# Designing a minibinder for a bulb-type lectin domain

The target is a bulb-type lectin domain-containing protein from Hymenobacter montanus.

Target sequence: MKSTLKFSLFTALLSLGLAGCSKEEAPTPKAPSAATTTADTNGENRLRVGERLTTNQFLQSPNGQYRLVMQSDGNLVIYRLADLSARWSSRTAGTPGAFCTMQGDGNFVVYAPNGRPRASTGARTGFRNDHYAFLADNGTLFLAIAGYGVVAVNR

Starting binder: DELEDIEQELFRLPNGRKGLLRRGKDDDGNDIYYFFLLPSDYEFDEDDEDFDDDEYPFFDLTPDTALDVLRQLRAGEPPIVVPFQ

The two are predicted to dock like this:
Amino acid sequence: MKSTLKFSLFTALLSLGLAGCSKEEAPTPKAPSAATTTADTNGENRLRVGERLTTNQFLQSPNGQYRLVMQSDGNLVIYRLADLSARWSSRTAGTPGAFCTMQGDGNFVVYAPNGRPRASTGARTGFRNDHYAFLADNGTLFLAIAGYGVVAVNR
Amino acid sequence: DELEDIEQELFRLPNGRKGLLRRGKDDDGNDIYYFFLLPSDYEFDEDDEDFDDDEYPFFDLTPDTALDVLRQLRAGEPPIVVPFQ
Repeated sequence: MKSTLKFSLFTALLSLGLAGCSKEEAPTPKAPSAATTTADTNGENRLRVGERLTTNQFLQSPNGQYRLVMQSDGNLVIYRLADLSARWSSRTAGTPGAFCTMQGDGNFVVYAPNGRPRASTGARTGFRNDHYAFLADNGTLFLAIAGYGVVAVNR
Repeated sequence: DELEDIEQELFRLPNGRKGLLRRGKDDDGNDIYYFFLLPSDYEFDEDDEDFDDDEYPFFDLTPDTALDVLRQLRAGEPPIVVPFQ
């Protein structure tokens, strides 16, 4: 069991404008790319194995008082909605286009758009389809690890 | 710190299952820790030569996270928090 450490030195923000798009060769075509499983979890309270939150998608606690938001700056943040305070973050700001996913190996990971992991819980639980991450009514993100139980990600 | 005295230690978890915190080494020889989640009826074998890392789920923990988890386990407070690393 070993962790492979791979770092890219800079997360330089590329602000490429929309200029230059164009025109004429337009159309594009394309068969629909093989979409990876797109999370349809916007507003739900859990993220299941194979689902992801992409930019501006969120989970919401069952009582409606908290959101876990995958922000466009690449930070994953739990907000209390009553006062919009940030209760917790993954500390991954500076990774625009990041997404998070619940994996079958039990790991919950924030990835850069190029697929490089930026932060994770570090779980290794064997492949199962029934793990999930769950945002609870007190603003805690839990991992429900099939066959074992639940750990929290934040206090 | 408290981690330096631990090669492995078994805990009862708040949900009735067991946890095993175990020190190991990464490929560079640095300390790394494993937090295994075990069945409630697991019987710890002190020789542990038969313990198979692949048989049970676990978390890879850095030393700082492992220290945090150890302190939680000793305090007995649910839920156990495994922070992002």

All structures and effects on binding described here are computer predictions, not measurements.

## Design 1

What happens when the starting binder receives N15M, D53E, E55Q and D60N?

Prediction: It comes out ahead, becoming the best design so far, and these swaps carry forward. The binder shifts, bringing its P39 against target Y148. Yet N60 gives up the aspartate's salt bridge to target R124 and backbone bond to G122, so the contacts hardly explain the gain.

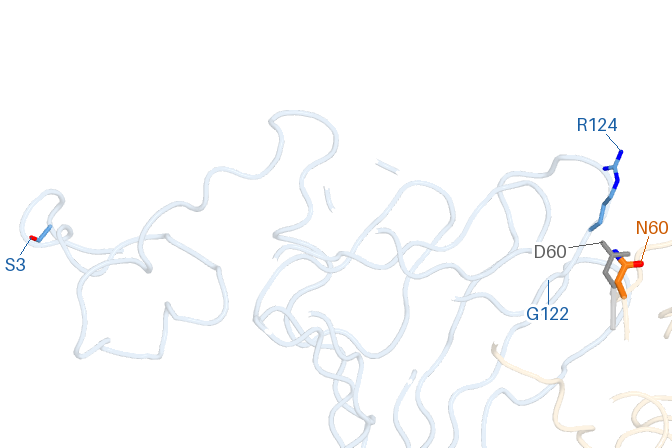
D60N near target G122 and R124, with the old side chain gray, the new one orange and target residues blue. Each close-up shows one of several predicted models, with close polar atoms joined by dashes; the text counts only contacts that most of the models share.

## Design 2

How does the best design so far respond to Q55R, Y56I, D68E and V81L?

Prediction: It binds much more weakly, so the swaps are dropped. Binder I56 loses the tyrosine's packing on target Y148, and E68 loses the salt bridge to R155. Binder L81 meets target V151 instead of A152, N154 and R155. Any of these could contribute.

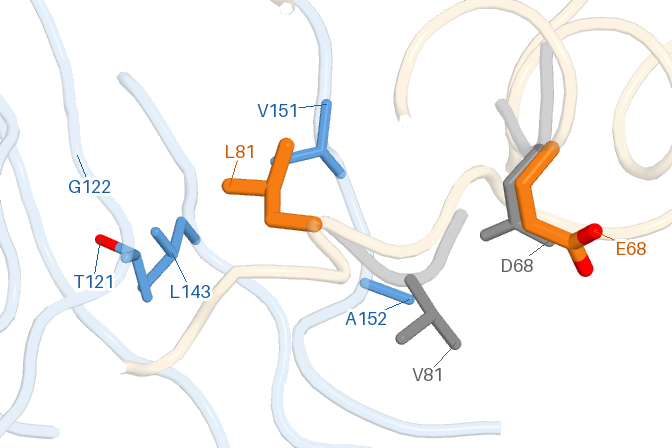
V81L and D68E near target V151 and A152, with the old binder laid onto the new pose.

## Design 3

What do F58S, P79M and V82I do?

Prediction: The modelled interaction gets weaker. Binder S58 hydrogen-bonds to target R124, but M79 loses V151, and I82 loses the valine's packing on V151 and backbone bond to A152. The extra bulk may disturb backbone pairing.

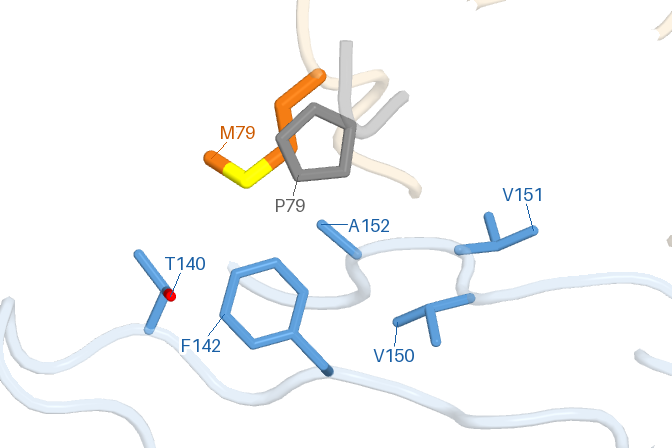
P79M beside target F142, V150 and V151.

## Design 4

Do F58Y, D68Y and Q85E strengthen or weaken the interaction?

Prediction: This design falls far behind, with no reliable placement on the target. Tyrosine cannot replace binder D68's salt bridge to target R155, a possible cause, but there are no trustworthy new contacts to check.

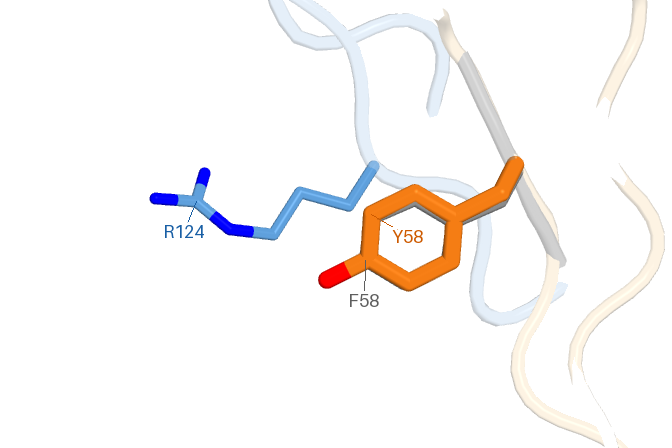
F58Y near target R124, with the variant laid onto the earlier pose.

## Design 5

How does a binder with F59L, P79F, V82Y and F84H fare?

Prediction: Binding is far weaker, and the arrangement is uncertain. Binder F84 had nestled among target W88, F108, V110 and V153, where polar histidine may fit poorly. Tyrosine may also be too large for binder V82's place against target V151.

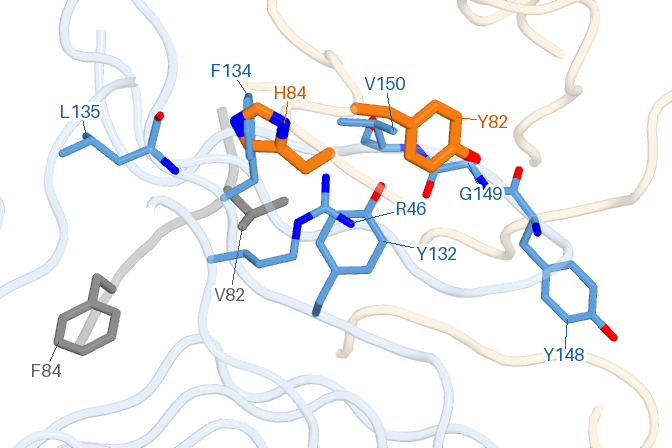
F84H and V82Y with target F134, Y148 and V150, the variant laid onto the earlier pose.

## Design 6

What follows from F58E, V82D and F84Y?

Prediction: The modelled interaction weakens sharply, leaving no dependable binding geometry. Binder D82 would put a charge against target V151, and Y84 a hydroxyl into a largely nonpolar pocket. Both are plausible penalties.

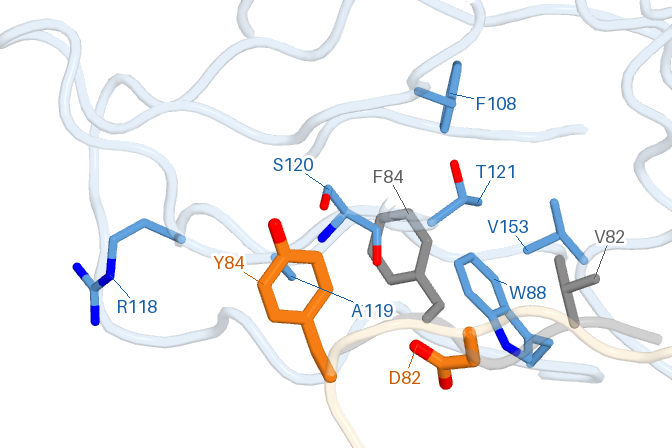
F84Y and V82D with target W88, F108 and V153, the variant laid onto the earlier pose.

## Design 7

Where do L38I, F58S and P79H leave the binder?

Prediction: It comes out ahead and becomes the best design so far. Binder S58 keeps the backbone bond to target R124, while H79 rests on F142 and V150. Binder R17 gains target G149, and Q55 bonds through its backbone to Y148. F58S also appeared in design 3, so its companions evidently matter.

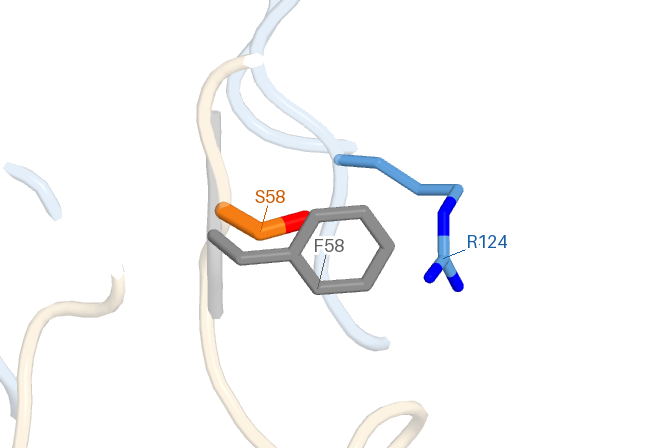
F58S beside target R124.

## Design 8

What is the effect of adding P57V, V81I and V82I?

Prediction: Binding becomes much weaker. Binder V57 keeps target I145 but loses T125 and Y148. Binder I81 loses target N154, and I82 no longer packs on T121 or V151. The swaps are all hydrophobic, which suggests that shape matters too.

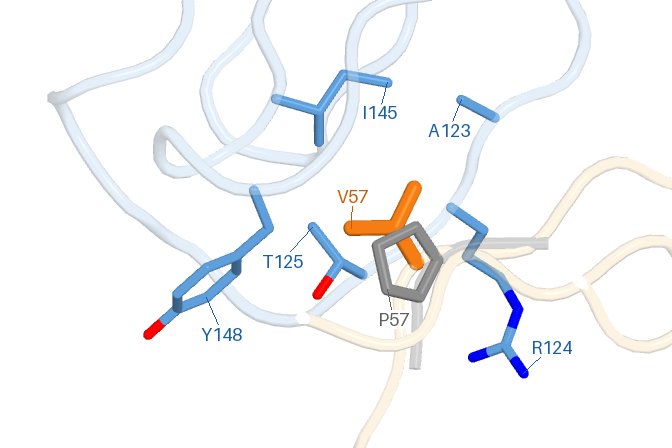
P57V near target T125, I145 and Y148.

## Design 9

How do P57Y, S58Q, F84W and Q85L change things?

Prediction: The design lands far behind. Binder W84 reaches target L76 and hydrogen-bonds to V153's backbone, but the binder shifts, and its L37 and residue 57 both leave target I145 and Y148. The larger rings may gain local contacts at the expense of overall fit.

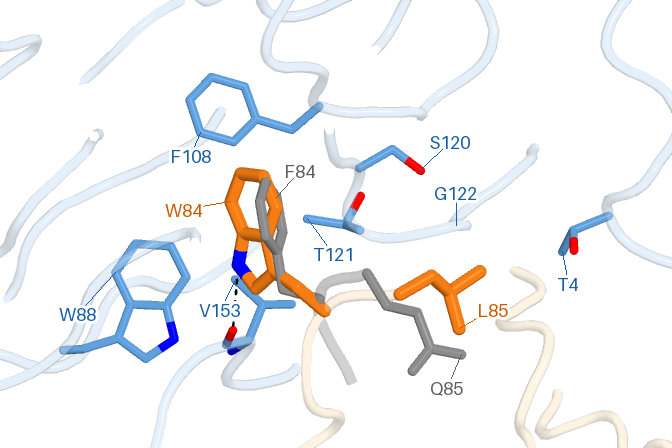
F84W and Q85L near target W88, F108, G122 and V153.

## Design 10

What results from L37D, P57N and H79S?

Prediction: The interaction gets far weaker. Binder D37 loses the leucine's packing on target I145, G149 and V151, and S79 leaves F142 and V150. Binder N57 adds a hydrogen bond to target G126 in the shifted complex, apparently too little to replace the lost packing.

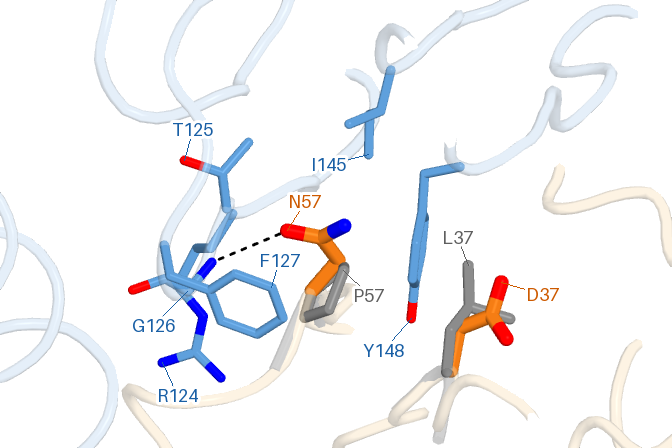
P57N and L37D near target G126, I145 and Y148, with the old binder laid onto the new pose.

## Design 11

How does the combination of Y34R, Y56F and F84L perform?

Prediction: It binds more tightly and is now the best design so far. Binder L84 stays in the target's W88 pocket, though without touching F108 or V110, and F56 keeps Y148. Binder R34 lies against target R124 despite their like charges, while binder E53 and D54 engage target R124 and T125. That added contact may outweigh the losses, but no swap can be credited alone.

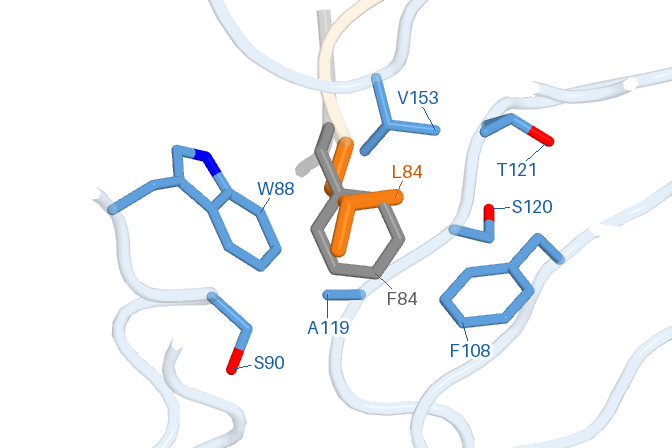
F84L among target W88, F108, A119 and V153.

## Design 12

What happens on adding F59Y, I80R and L84E?

Prediction: The binder drops far behind and cannot be placed with confidence. Its E84 would bury a charge beside target W88 and V153. Its Y59 adds a hydroxyl where phenylalanine fitted against target A123, F127 and V151. Either could be costly.

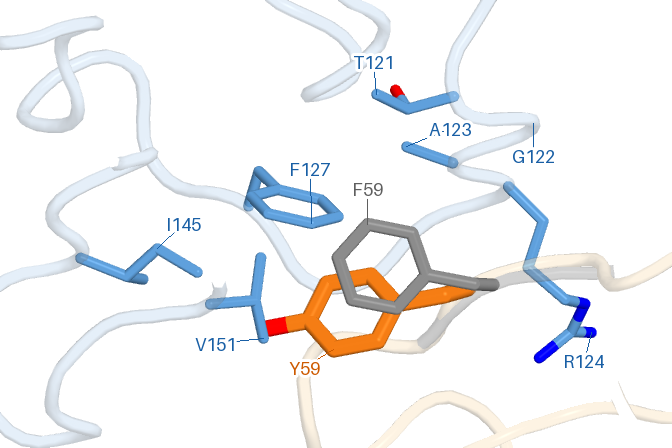
F59Y near target A123, F127 and V151, with the variant laid onto the earlier pose.

## Design 13

What do R34F, F56V and S58A bring?

Prediction: Binding weakens greatly, and the binder shifts. Its F34 only grazes target R124, V56 leaves Y148, and A58 lacks serine's hydroxyl for hydrogen bonding. Binder E53 and D54 also lose their bonds to target R124, suggesting that these contacts depend on one another.

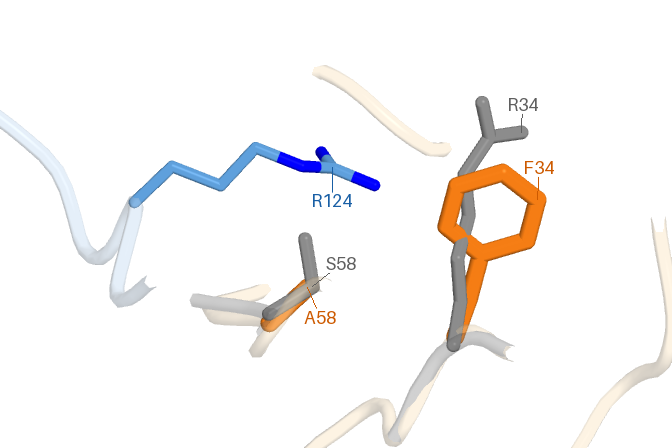
S58A and R34F near target R124, with the old binder laid onto the new pose.

## Design 14

Is the interaction stronger or weaker with P57G, S58N and Q72M?

Prediction: It is much weaker. Binder G57 makes a backbone bond to target Y148 but loses proline's packing on G126, F127, I145 and Y148, and probably loosens the loop. Binder N58 retains only the backbone bond to target R124.

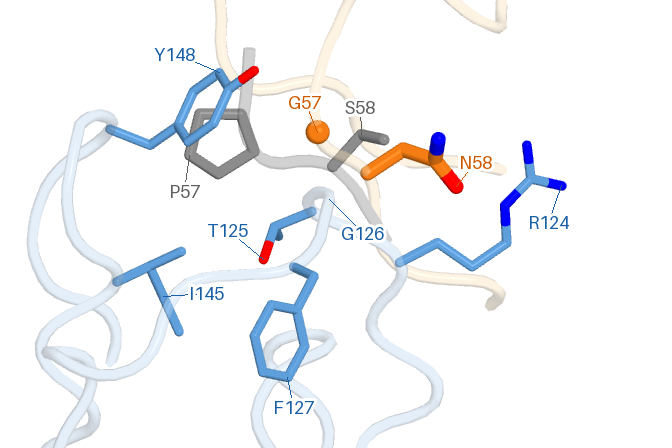
S58N and P57G near target R124, F127, I145 and Y148.

## Design 15

How do R17Q, S58Y and P83T affect the binder?

Prediction: It comes out far behind. Binder Q17 hydrogen-bonds to the backbone of target Y148 and G149, and T83 meets R155. However, binder Y58 loses the backbone bond to target T125, and binder R34 and E53 let go of target R124. Those losses may dominate.

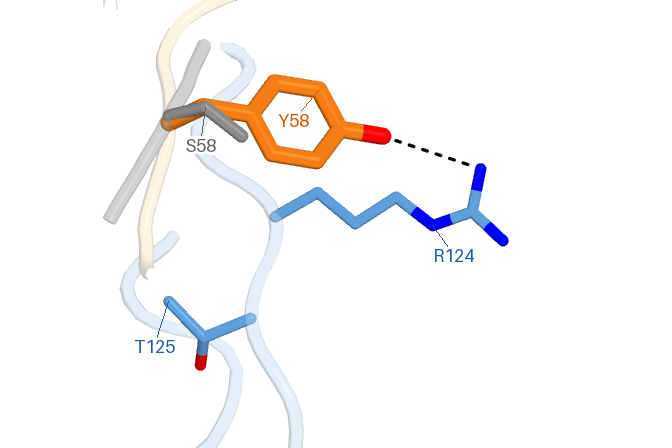
S58Y beside target R124 and T125.

## Design 16

What comes of P39V, N60P and V82L?

Prediction: The binder holds more weakly. Its V39 and L82 preserve the old contacts, but P60 loses the backbone bond to target G122 and the packing on R124. Proline has no backbone NH and suits strands poorly, which may explain the decline.

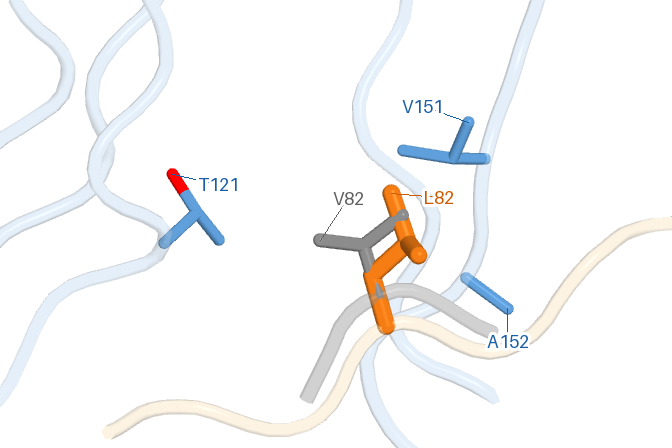
V82L near target T121, V151 and A152.

## Design 17

What changes with R34K, D68E and Q72K?

Prediction: The interaction becomes far weaker. Binder K34 leaves target R124, perhaps because lysine lacks arginine's flat, stackable end. Binder E68 loses the salt bridge to target R155, which K72 only brushes. Preserving charge at 34 and 68 does not preserve their contacts.

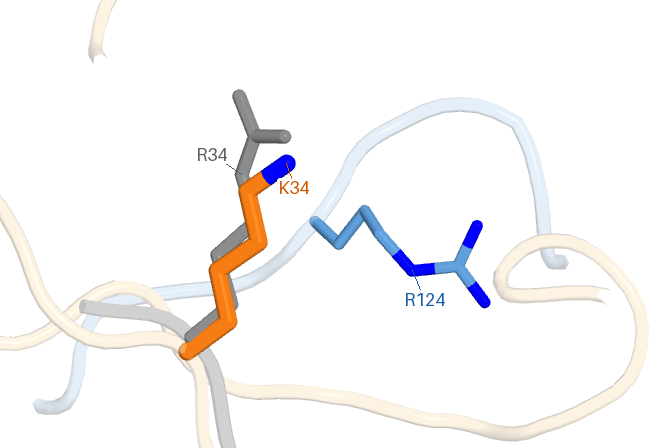
R34K near target R124.

## Design 18

What is the outcome of P39V, D68E and L84I?

Prediction: Binding is much weaker. Binder V39 still meets target Y148, and E68 keeps the R155 salt bridge this time. Binder I84 gains target F108 but loses S90 and T121, while binder S58 loses a hydrogen bond to target R124. These modest changes do not clearly explain so large a drop.

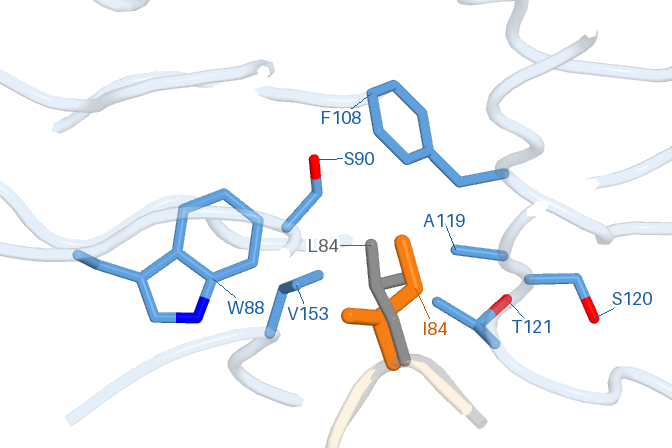
L84I among target W88, S90, F108 and T121.

## What the target wants

Design 11 is the best overall, predicted to bind far more tightly than the start, with a confidently modelled interface. It carries N15M, Y34R, L38I, D53E, E55Q, Y56F, F58S, D60N, P79H and F84L.

Final binder: DELEDIEQELFRLPMGRKGLLRRGKDDDGNDIYRFFLIPSDYEFDEDDEDFDEDQFPSFNLTPDTALDVLRQLRAGEPHIVVPLQ

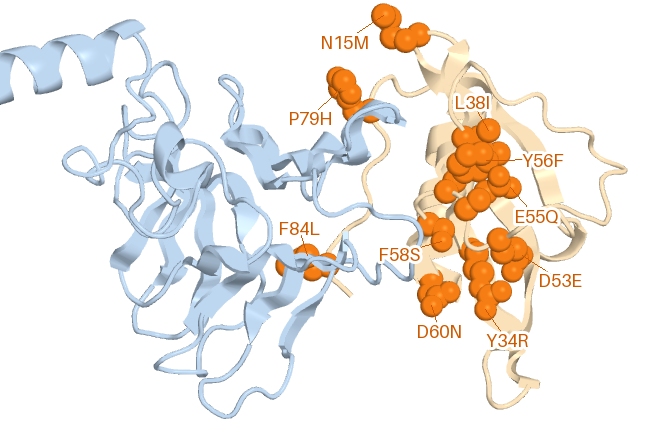
The final complex, with the target pale blue, the binder pale orange and side chains that differ from the start as orange spheres.

Because swaps came in groups, preferences at single positions are inferences. The predictions favor backbone pairing in two places: binder 58–60 along target G122–T125, and binder 80 and 82 against target A152. They favor compact valines at binder 81 and 82, and leucine or phenylalanine at 84 for the target's W88 pocket.

Over the hydrophobic surface formed by target F127, Y148 and V151, they favor binder L37, an aromatic residue at 56, P57 and F59, with H79 against nearby target F142. Target R124 suits small, polar binder S58, acidic D54 and the flat side chain of R34, while target R155 pairs with binder D68.

The swaps to avoid, on these predictions, are charged or polar groups at binder 37, 59, 82 and 84, extra bulk at 81 and 82, proline at 60 and replacement of P57. Even conservative D68E appears only in designs that fall far behind.